Side-chain swaps in a minibinder against the endoribonuclease YbeY

The surface covered on the bacterial endoribonuclease YbeY comprised the edge of a β-sheet, the helices flanking that edge, and one face of the sheet. The binder was a 90-residue miniprotein. All structures and binding effects described here were predicted by computation, not measured.

Target sequence: MGSRSRGNQIAVASAGVRVPLGAKLLRQIVEAVLEKERKSGAMVNLTFLSAGRMRSLHRRAFGRSSLTDVIAFSLAHGGTVVGDIYICPQVARKNAKELGVRFREEIVRLVVHGTLHVLGYDHPEGEARQRSPMWLRQERYVRSLAS

Starting binder sequence: SIAEIVNSGGNGFLYIPAENISLDLAQELIKNFVSTHSDPEVLKDMLKVLLEILEEKIDKFSDEDPELVEKARKFLEKMKKYLESLEKSQ

Computed backbone of the complex, before any changes:
């Protein structure tokens, strides 16, 4: 039997893709968001996927075959935050180029974005997203954590 | 000013609440977790919770698709045996 509740548990993996940050730093980024949001006992999986695998997941989850940058699943269980976040570095690299930001910064942004969703934050679709409270919160984290 | 392109990771970003995760997708998420992690302590703690979630979903969907439910029950049983093997290696 598992004994006592522990702090947050964050697992990071990549499935045959290059990620511009190491697993330790990625866990620290997720942990920093969880702590600042006053969450403990959360379980978060963060997995980086190839474009093909991300398309497959997007199809299984939403019935769409297009590529996307991040998919986050909230797996609520007994009042415990349980999250599963998938990121496509290929799309992140394209986004970074189009936005004129570093690849590392875009990865941090997607990690923060997914984590906030797991915590129950949401935003409108389209252009209004960037004016949402969640977006503003995300960008404060990015400024702090992507240095 | 310059580009109206806003610094966003949300080009097609998707969020799925727990009630919208299908039985097949739940199994796929567990498979991904097990296949991408090798640390026995991480596997034991997280897999236990993930299997409880899967079992709750199986119970919720038990009357809808017998073939899908049977597939998920077999998967759950297989993963419970795997979890037991991880616990014994401690």
């Amino acid at each position: 039997m598992g004994s006592r509740s522990r702090g947050n548990q964050i697992a990071v993996a990549s499935a045959g893709v290059r990620v511009p940050l190491g697993a330790k730093l990625l866990r620290q980024i997720v942990e920093a968001v969880l702590e600042k949001e006053r969450k403990s006992g959360a379980m978060v999986n963060l997995t980086f996927l190839s474009a093909g695998r991300m398309r497959s997941l997007h199809r299984r989850a939403f019935g769409r075959s297009s590529l996307t940058d991040v998919i986050a699943f909230s797996l609520a269980h007994g009042g415990t935050v349980v999250g599963d976040i998938y990121i496509c570095p290929q799309v992140a690299r394209k986004n970074a180029k189009e936005l004129g930001v570093r690849f590392r910064e875009e990865i941090v942004r997607l990690v923060v974005h997914g984590t906030l969703h797991v915590l129950g934050y949401d935003h409108p679709e389209g252009e209004a997203r960037q004016r949402s409270p969640m977006w503003l919160r995300q960008e404060r984290y990015v400024r702090s954590l992507a240095s | 000013s310059i580009a109206e392109i806003v610094n966003s990771g949300g080009n097609g970003f998707l969020y799925i609440p727990a009630e919208n995760i299908s039985l097949d997708l739940a199994q796929e998420l567990i498979k991904n977790f097990v296949s991408t992690h090798s640390d026995p302590e991480v596997l034991k703690d997280m897999l236990k919770v993930l299997l409880e979630i899967l079992e709750e979903k199986i119970d919720k969907f038990s009357d809808e698709d017998p073939e899908l439910v049977e597939k998920a029950r077999k998967f759950l049983e297989k993963m419970k045996k795997y979890l037991e093997s991880l616990e014994k290696s401690q």

In the starting model, binder residues L14 to I16 formed a short strand that paired with the backbone of target V70, A72 and S74, while the binder's second and third helices lay across the sheet. Each variant was made from the best design so far, called the parent, and compared with it.

The first variant was L14→K/Y15→W. Besides pairing with the sheet, binder L14 had touched target H58, F62, T68 and I71, and binder Y15 had rested on target S74 and H117. The pair had no appreciable predicted effect on binding and was set aside. The binder shifted, with K14 touching only target F62 and W15 lying against target H117 and hydrogen bonding to its backbone. The larger ring may have offset the lost leucine contacts, but the swaps were not tested separately.

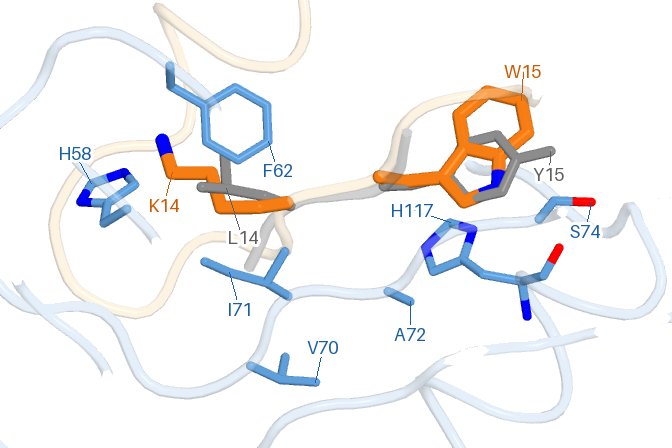
L14→K/Y15→W, with old side chains in gray, new ones in orange, and target residues including H58, F62 and H117 in blue. Dashes in these pictures mark polar contacts in a single prediction; the description keeps to bonds found in a majority of the models.

S1→N changed the binder's first residue, which had no lasting contact with YbeY. Relative to the parent, predicted binding was equivalent, and serine stayed. Asparagine found no steady partner either, as might be expected at a free chain end.

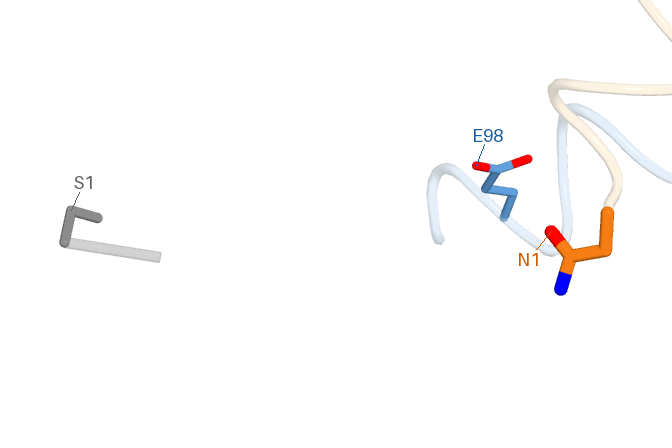
S1→N with target E98, the old binder overlaid on the new pose.

A18→P lay in the loop after the binder's strand, where alanine had touched target L75 and made a backbone hydrogen bond with target S74. The computed verdict was that it stabilized binding, and the variant became the parent. Proline lost the hydrogen bond but settled against target S74 and A76. Its ring restricts backbone rotation and may have held the loop in a shape suited to binding.

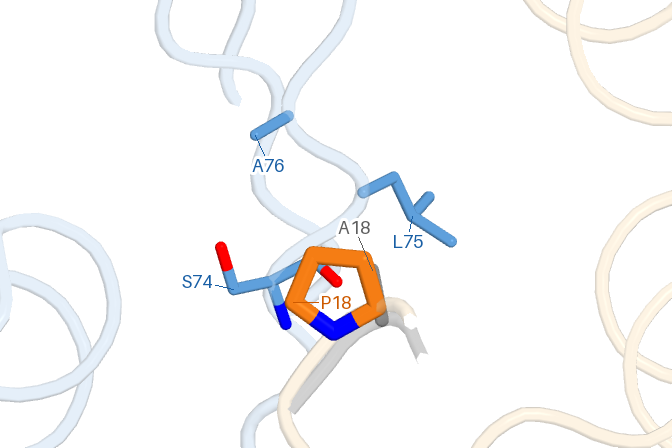
A18→P beside target S74, L75 and A76.

Next came F13→Y/S38→V. Binder F13, initially near target H113, lay against target F62 and R64 in this parent, while binder S38 had no regular partner. By prediction, the pair probably improved binding, and both swaps were carried forward. The pose shifted, and Y13 nestled among target V70, L110, H113, R129 and W135, its backbone hydrogen bonding to target D69. A ring with a polar tip plausibly suited this partly polar pocket. V38 made no steady contact, though an indirect contribution could not be excluded.

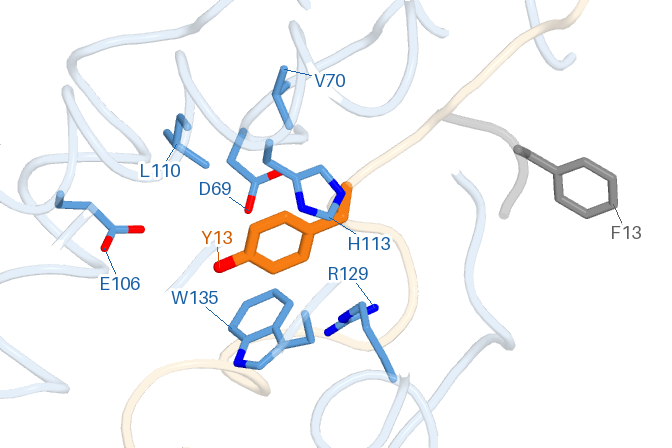
F13→Y with target D69, L110, H113, R129 and W135, the old binder overlaid on the new pose.

S89→A altered a residue near the binder's C terminus that had not engaged the target. Assessed against the parent, its modelled binding was judged equivalent, and it was not kept. Alanine likewise stayed out of the interface.

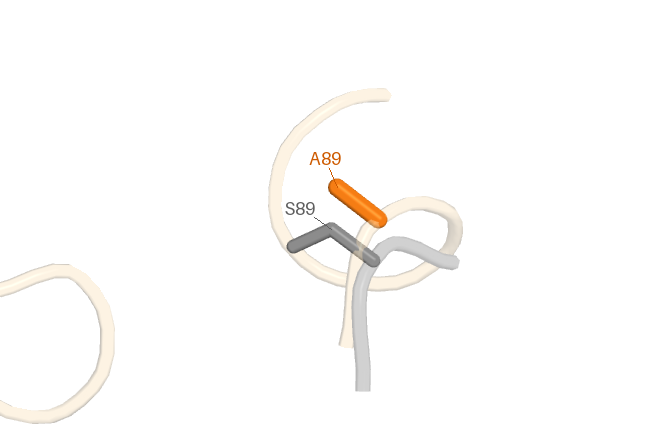
S89→A, with no target residue near enough to draw.

I2→F placed a ring in the binder's first helix, where isoleucine had held no persistent contact. The predicted effect on binding was unfavorable, and the swap was dropped. Phenylalanine did reach target L99, Q130 and W135, so the contacts did not explain the decline. Touching more of the target was no guarantee of improvement.

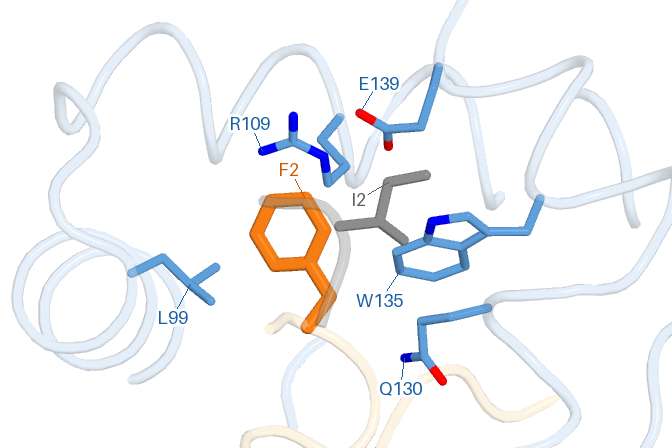
I2→F with target L99, Q130 and W135, the old binder overlaid on the new pose.

Y13→F/P18→A restored two starting residues. Binder Y13 had occupied the pocket around target H113 and W135, and binder P18 had touched target S74 and L75. Compared with the parent, predicted binding was far worse, so tyrosine and proline stayed. F13 merely grazed target F62 and E125, while A18 regained its backbone bond to target S74. An emptied pocket and a looser loop could both have contributed. Binder V38, still present, evidently could not sustain the earlier gains alone.

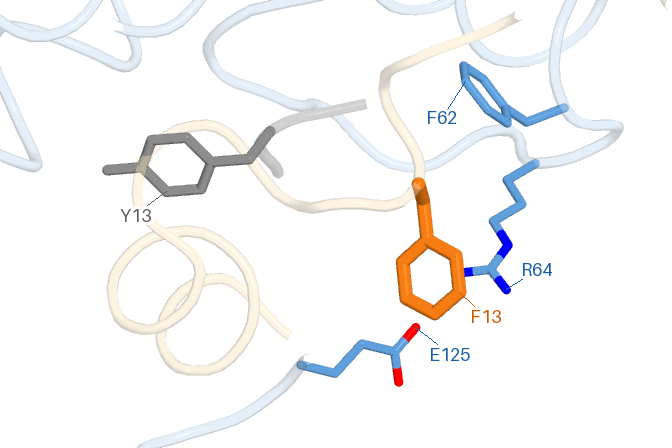
Y13→F with target F62, R64 and E125, the old binder overlaid on the new pose.

L50→R introduced a charge in the binder's third helix, where leucine had only brushed target L75 and V82. The calculation classed it as stabilizing for binding, and it joined the parent. Arginine lay along both residues, hydrogen bonded to the backbone of target G83 and formed a salt bridge with target D84. Binder H37 also gained a hydrogen bond to target T47. Arginine probably fitted because its hydrocarbon stem covered nonpolar surface while its charged tip reached the polar groups beyond.

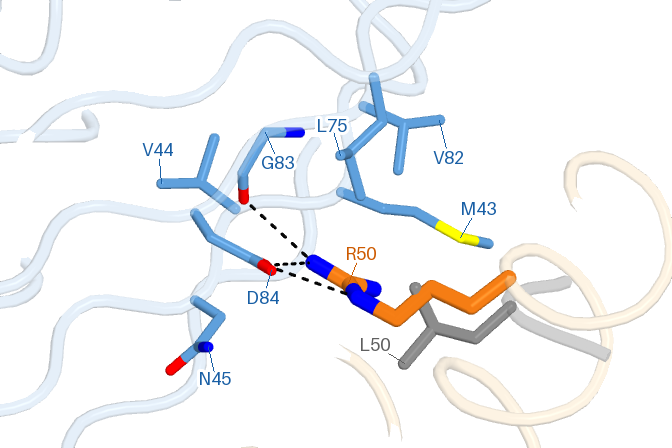
L50→R among target residues including L75, V82, G83 and D84.

E28→D shortened a side chain in the binder's second helix that had leaned on target R60 and formed a salt bridge with it. The model suggested that this probably made no difference to binding, and glutamate stayed. Aspartate lost the packing but kept the bridge, implying that the packing added little.

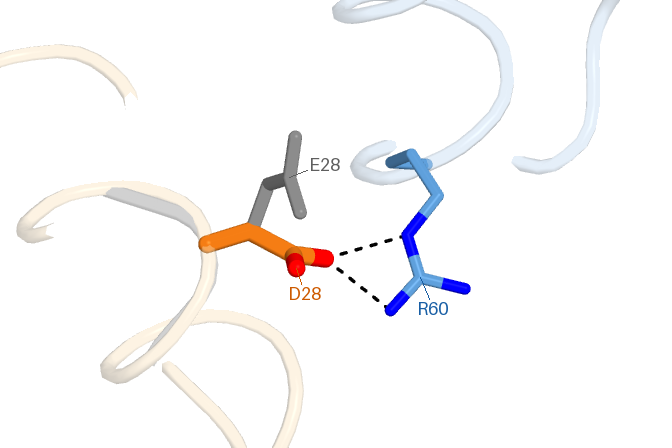
E28→D beside target R60.

E28→D/V49→M combined that swap beside target R60 with one in the binder's third helix, where valine had touched target M43 and V82. Weighed against the parent, the variant was predicted to bind about equally and was not adopted. Here D28 both bridged to and rested on target R60, and M49 met the same neighbors as valine. Neither seemed to add anything new.

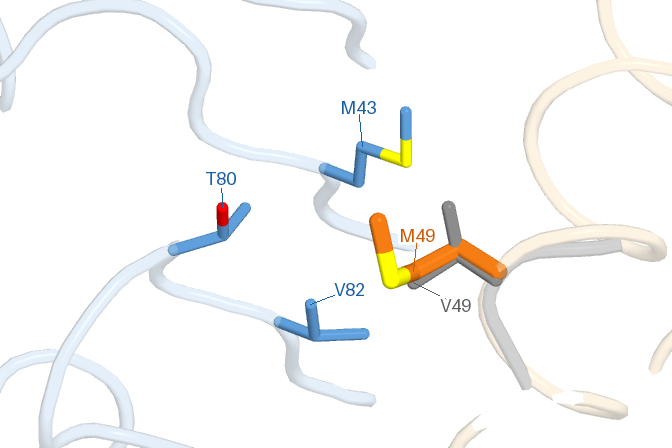
V49→M from the double swap, with target M43, T80 and V82.

V49→M was then made alone, again replacing the valine that lay on target M43 and V82. Essentially no effect on binding was predicted, and the parent stood. Methionine's extra length found no further partner, suggesting that either nonpolar side chain covered this patch adequately.

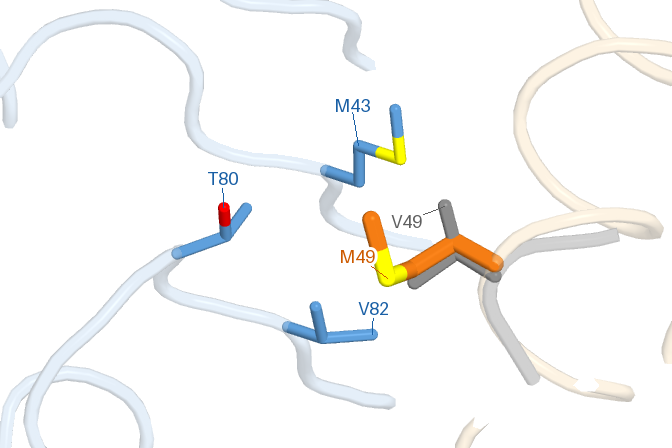
V49→M with target M43, T80 and V82.

G9→P fell in the loop before the binder's strand, at a glycine with no stable target contact. Against the parent, computed binding came out about level, and glycine remained. Proline touched target E125, but a nonpolar ring probably gained little from an acidic neighbor, and any stiffening of this loop brought no evident benefit.

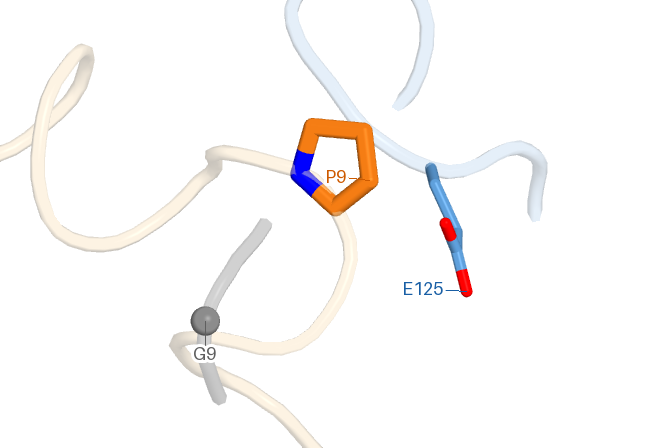
G9→P with target E125, the old binder overlaid on the new pose.

Y13→Q removed the ring that had sat against target L110, H113, R129 and W135. The predicted verdict was destabilizing for binding, and tyrosine was retained. Glutamine kept the backbone bond to target D69 but otherwise touched only target V70 and H113. Binder P18 and I21 also lost their respective contacts with target H77 and L75. A slim, flexible amide apparently could not fill the pocket as tyrosine had.

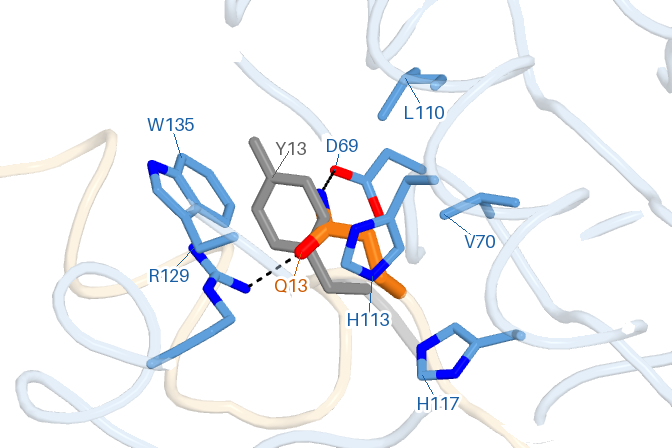
Y13→Q with target D69, V70, L110, H113, R129 and W135.

N32→Q lengthened an amide in the binder's second helix that had rested on target Y86. As modelled, it probably left binding unchanged, and it was not taken forward. Glutamine kept that contact and hydrogen bonded to target R53. Elsewhere, the binder's third helix gained contacts with target H77, while binder P18, I21 and R50 each lost some packing. The gains and losses may have cancelled.

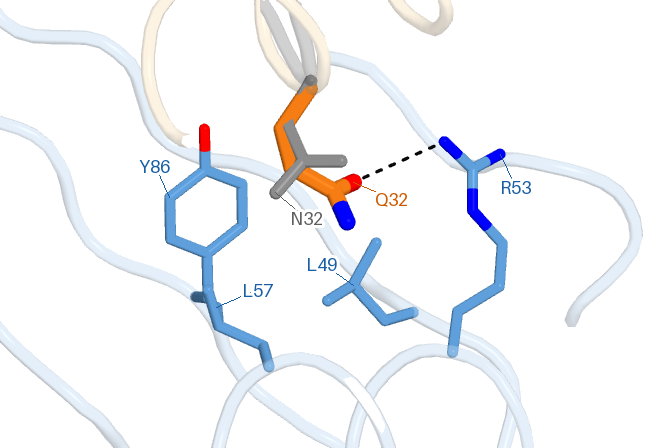
N32→Q with target L49, R53, L57 and Y86.

E28→Q removed the charge from the binder's salt bridge to target R60. Set beside the parent, its computed binding was judged comparable, and the parent was kept. Glutamine still lay against the arginine and hydrogen bonded to it, so the charge appeared dispensable.

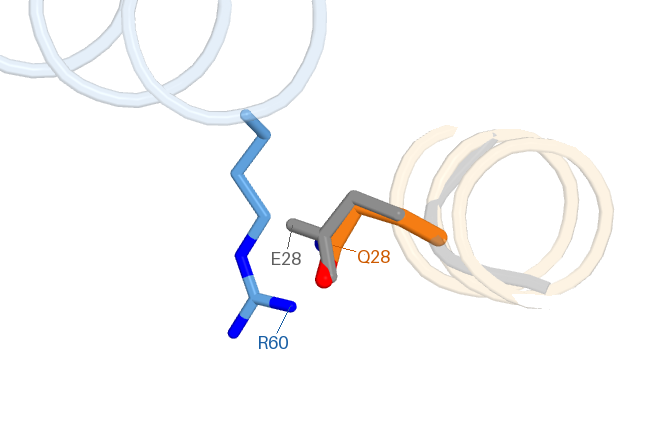
E28→Q beside target R60.

E28→S cut the same partner of target R60 down to a small polar residue. This too had no clear predicted effect and was not retained. Serine hydrogen bonded to the arginine without packing against it. Given the aspartate and glutamine results, a simple polar contact seemed sufficient here, perhaps because water competed for the salt bridge.

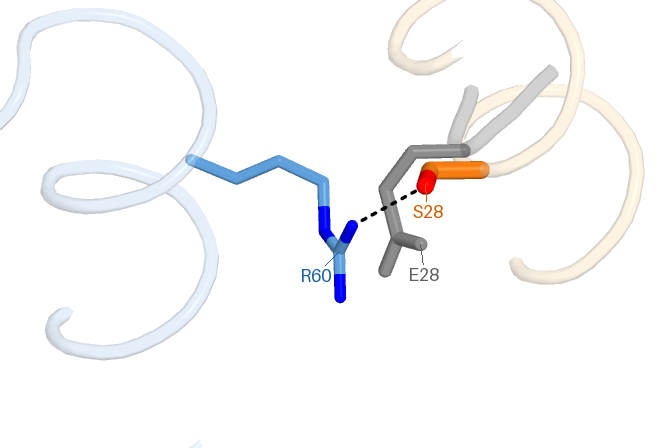
E28→S beside target R60.

L14→Y/Y15→N altered the binder's strand. Leucine had touched target H58, F62, T68 and I71, while tyrosine had covered target A72, S74, H117 and D122 and hydrogen bonded to the H117 backbone. Versus the parent, predicted binding was far worse, and the pair was rejected. Y14 preserved leucine's contacts, but N15 kept only its packing with target H117, and binder I16, P18 and I21 each lost some contact. Losing the ring at position 15 was a plausible cause, since tryptophan there had reached the same backbone in a tolerated variant. Crowding by the larger Y14 remained possible, however.

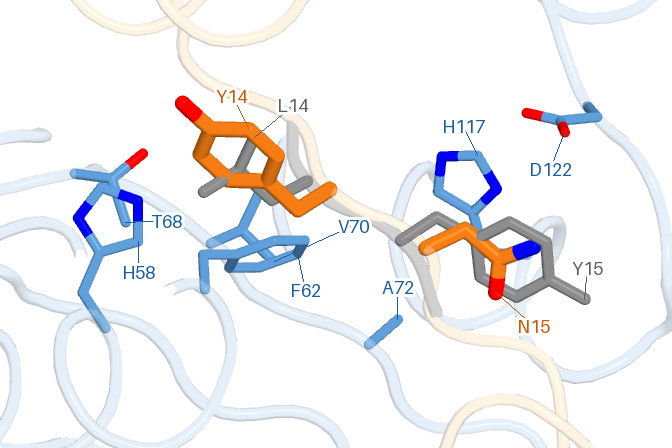
L14→Y/Y15→N with target residues including H58, F62, A72, H117 and D122.

The best design overall carried F13→Y/A18→P/S38→V/L50→R. It was predicted to bind far better than the starting design, and its interface was modelled with confidence.

Final binder sequence: SIAEIVNSGGNGYLYIPPENISLDLAQELIKNFVSTHVDPEVLKDMLKVRLEILEEKIDKFSDEDPELVEKARKFLEKMKKYLESLEKSQ

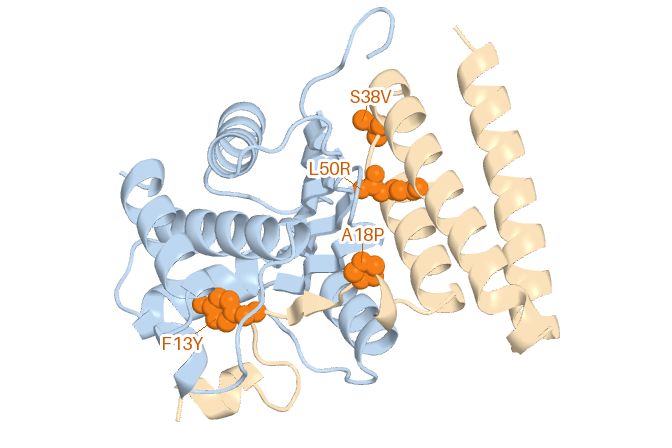
The final complex, with the target in pale blue, the binder in pale orange, and side chains that differ from the start as orange spheres.

The predictions favored a binder that extended YbeY's sheet through positions 14 to 16, with nonpolar L14 and I16 flanking a large aromatic residue at 15. On either side of this strand, they favored tyrosine at 13, in the pocket formed by target L110, H113, R129 and W135, and proline at 18. Binder I21, L25, L29, M46, V49 and I53 supplied nonpolar cover for the sheet face, and arginine at 50 reached across it to target D84. Binder position 28 accepted every polar residue tried, positions 32 and 49 tolerated longer side chains of the same kind, and V38 had no demonstrated role. The changes to avoid, by these predictions, were giving up tyrosine at 13, placing phenylalanine at 2, and combining a bulky ring at 14 with a small amide at 15.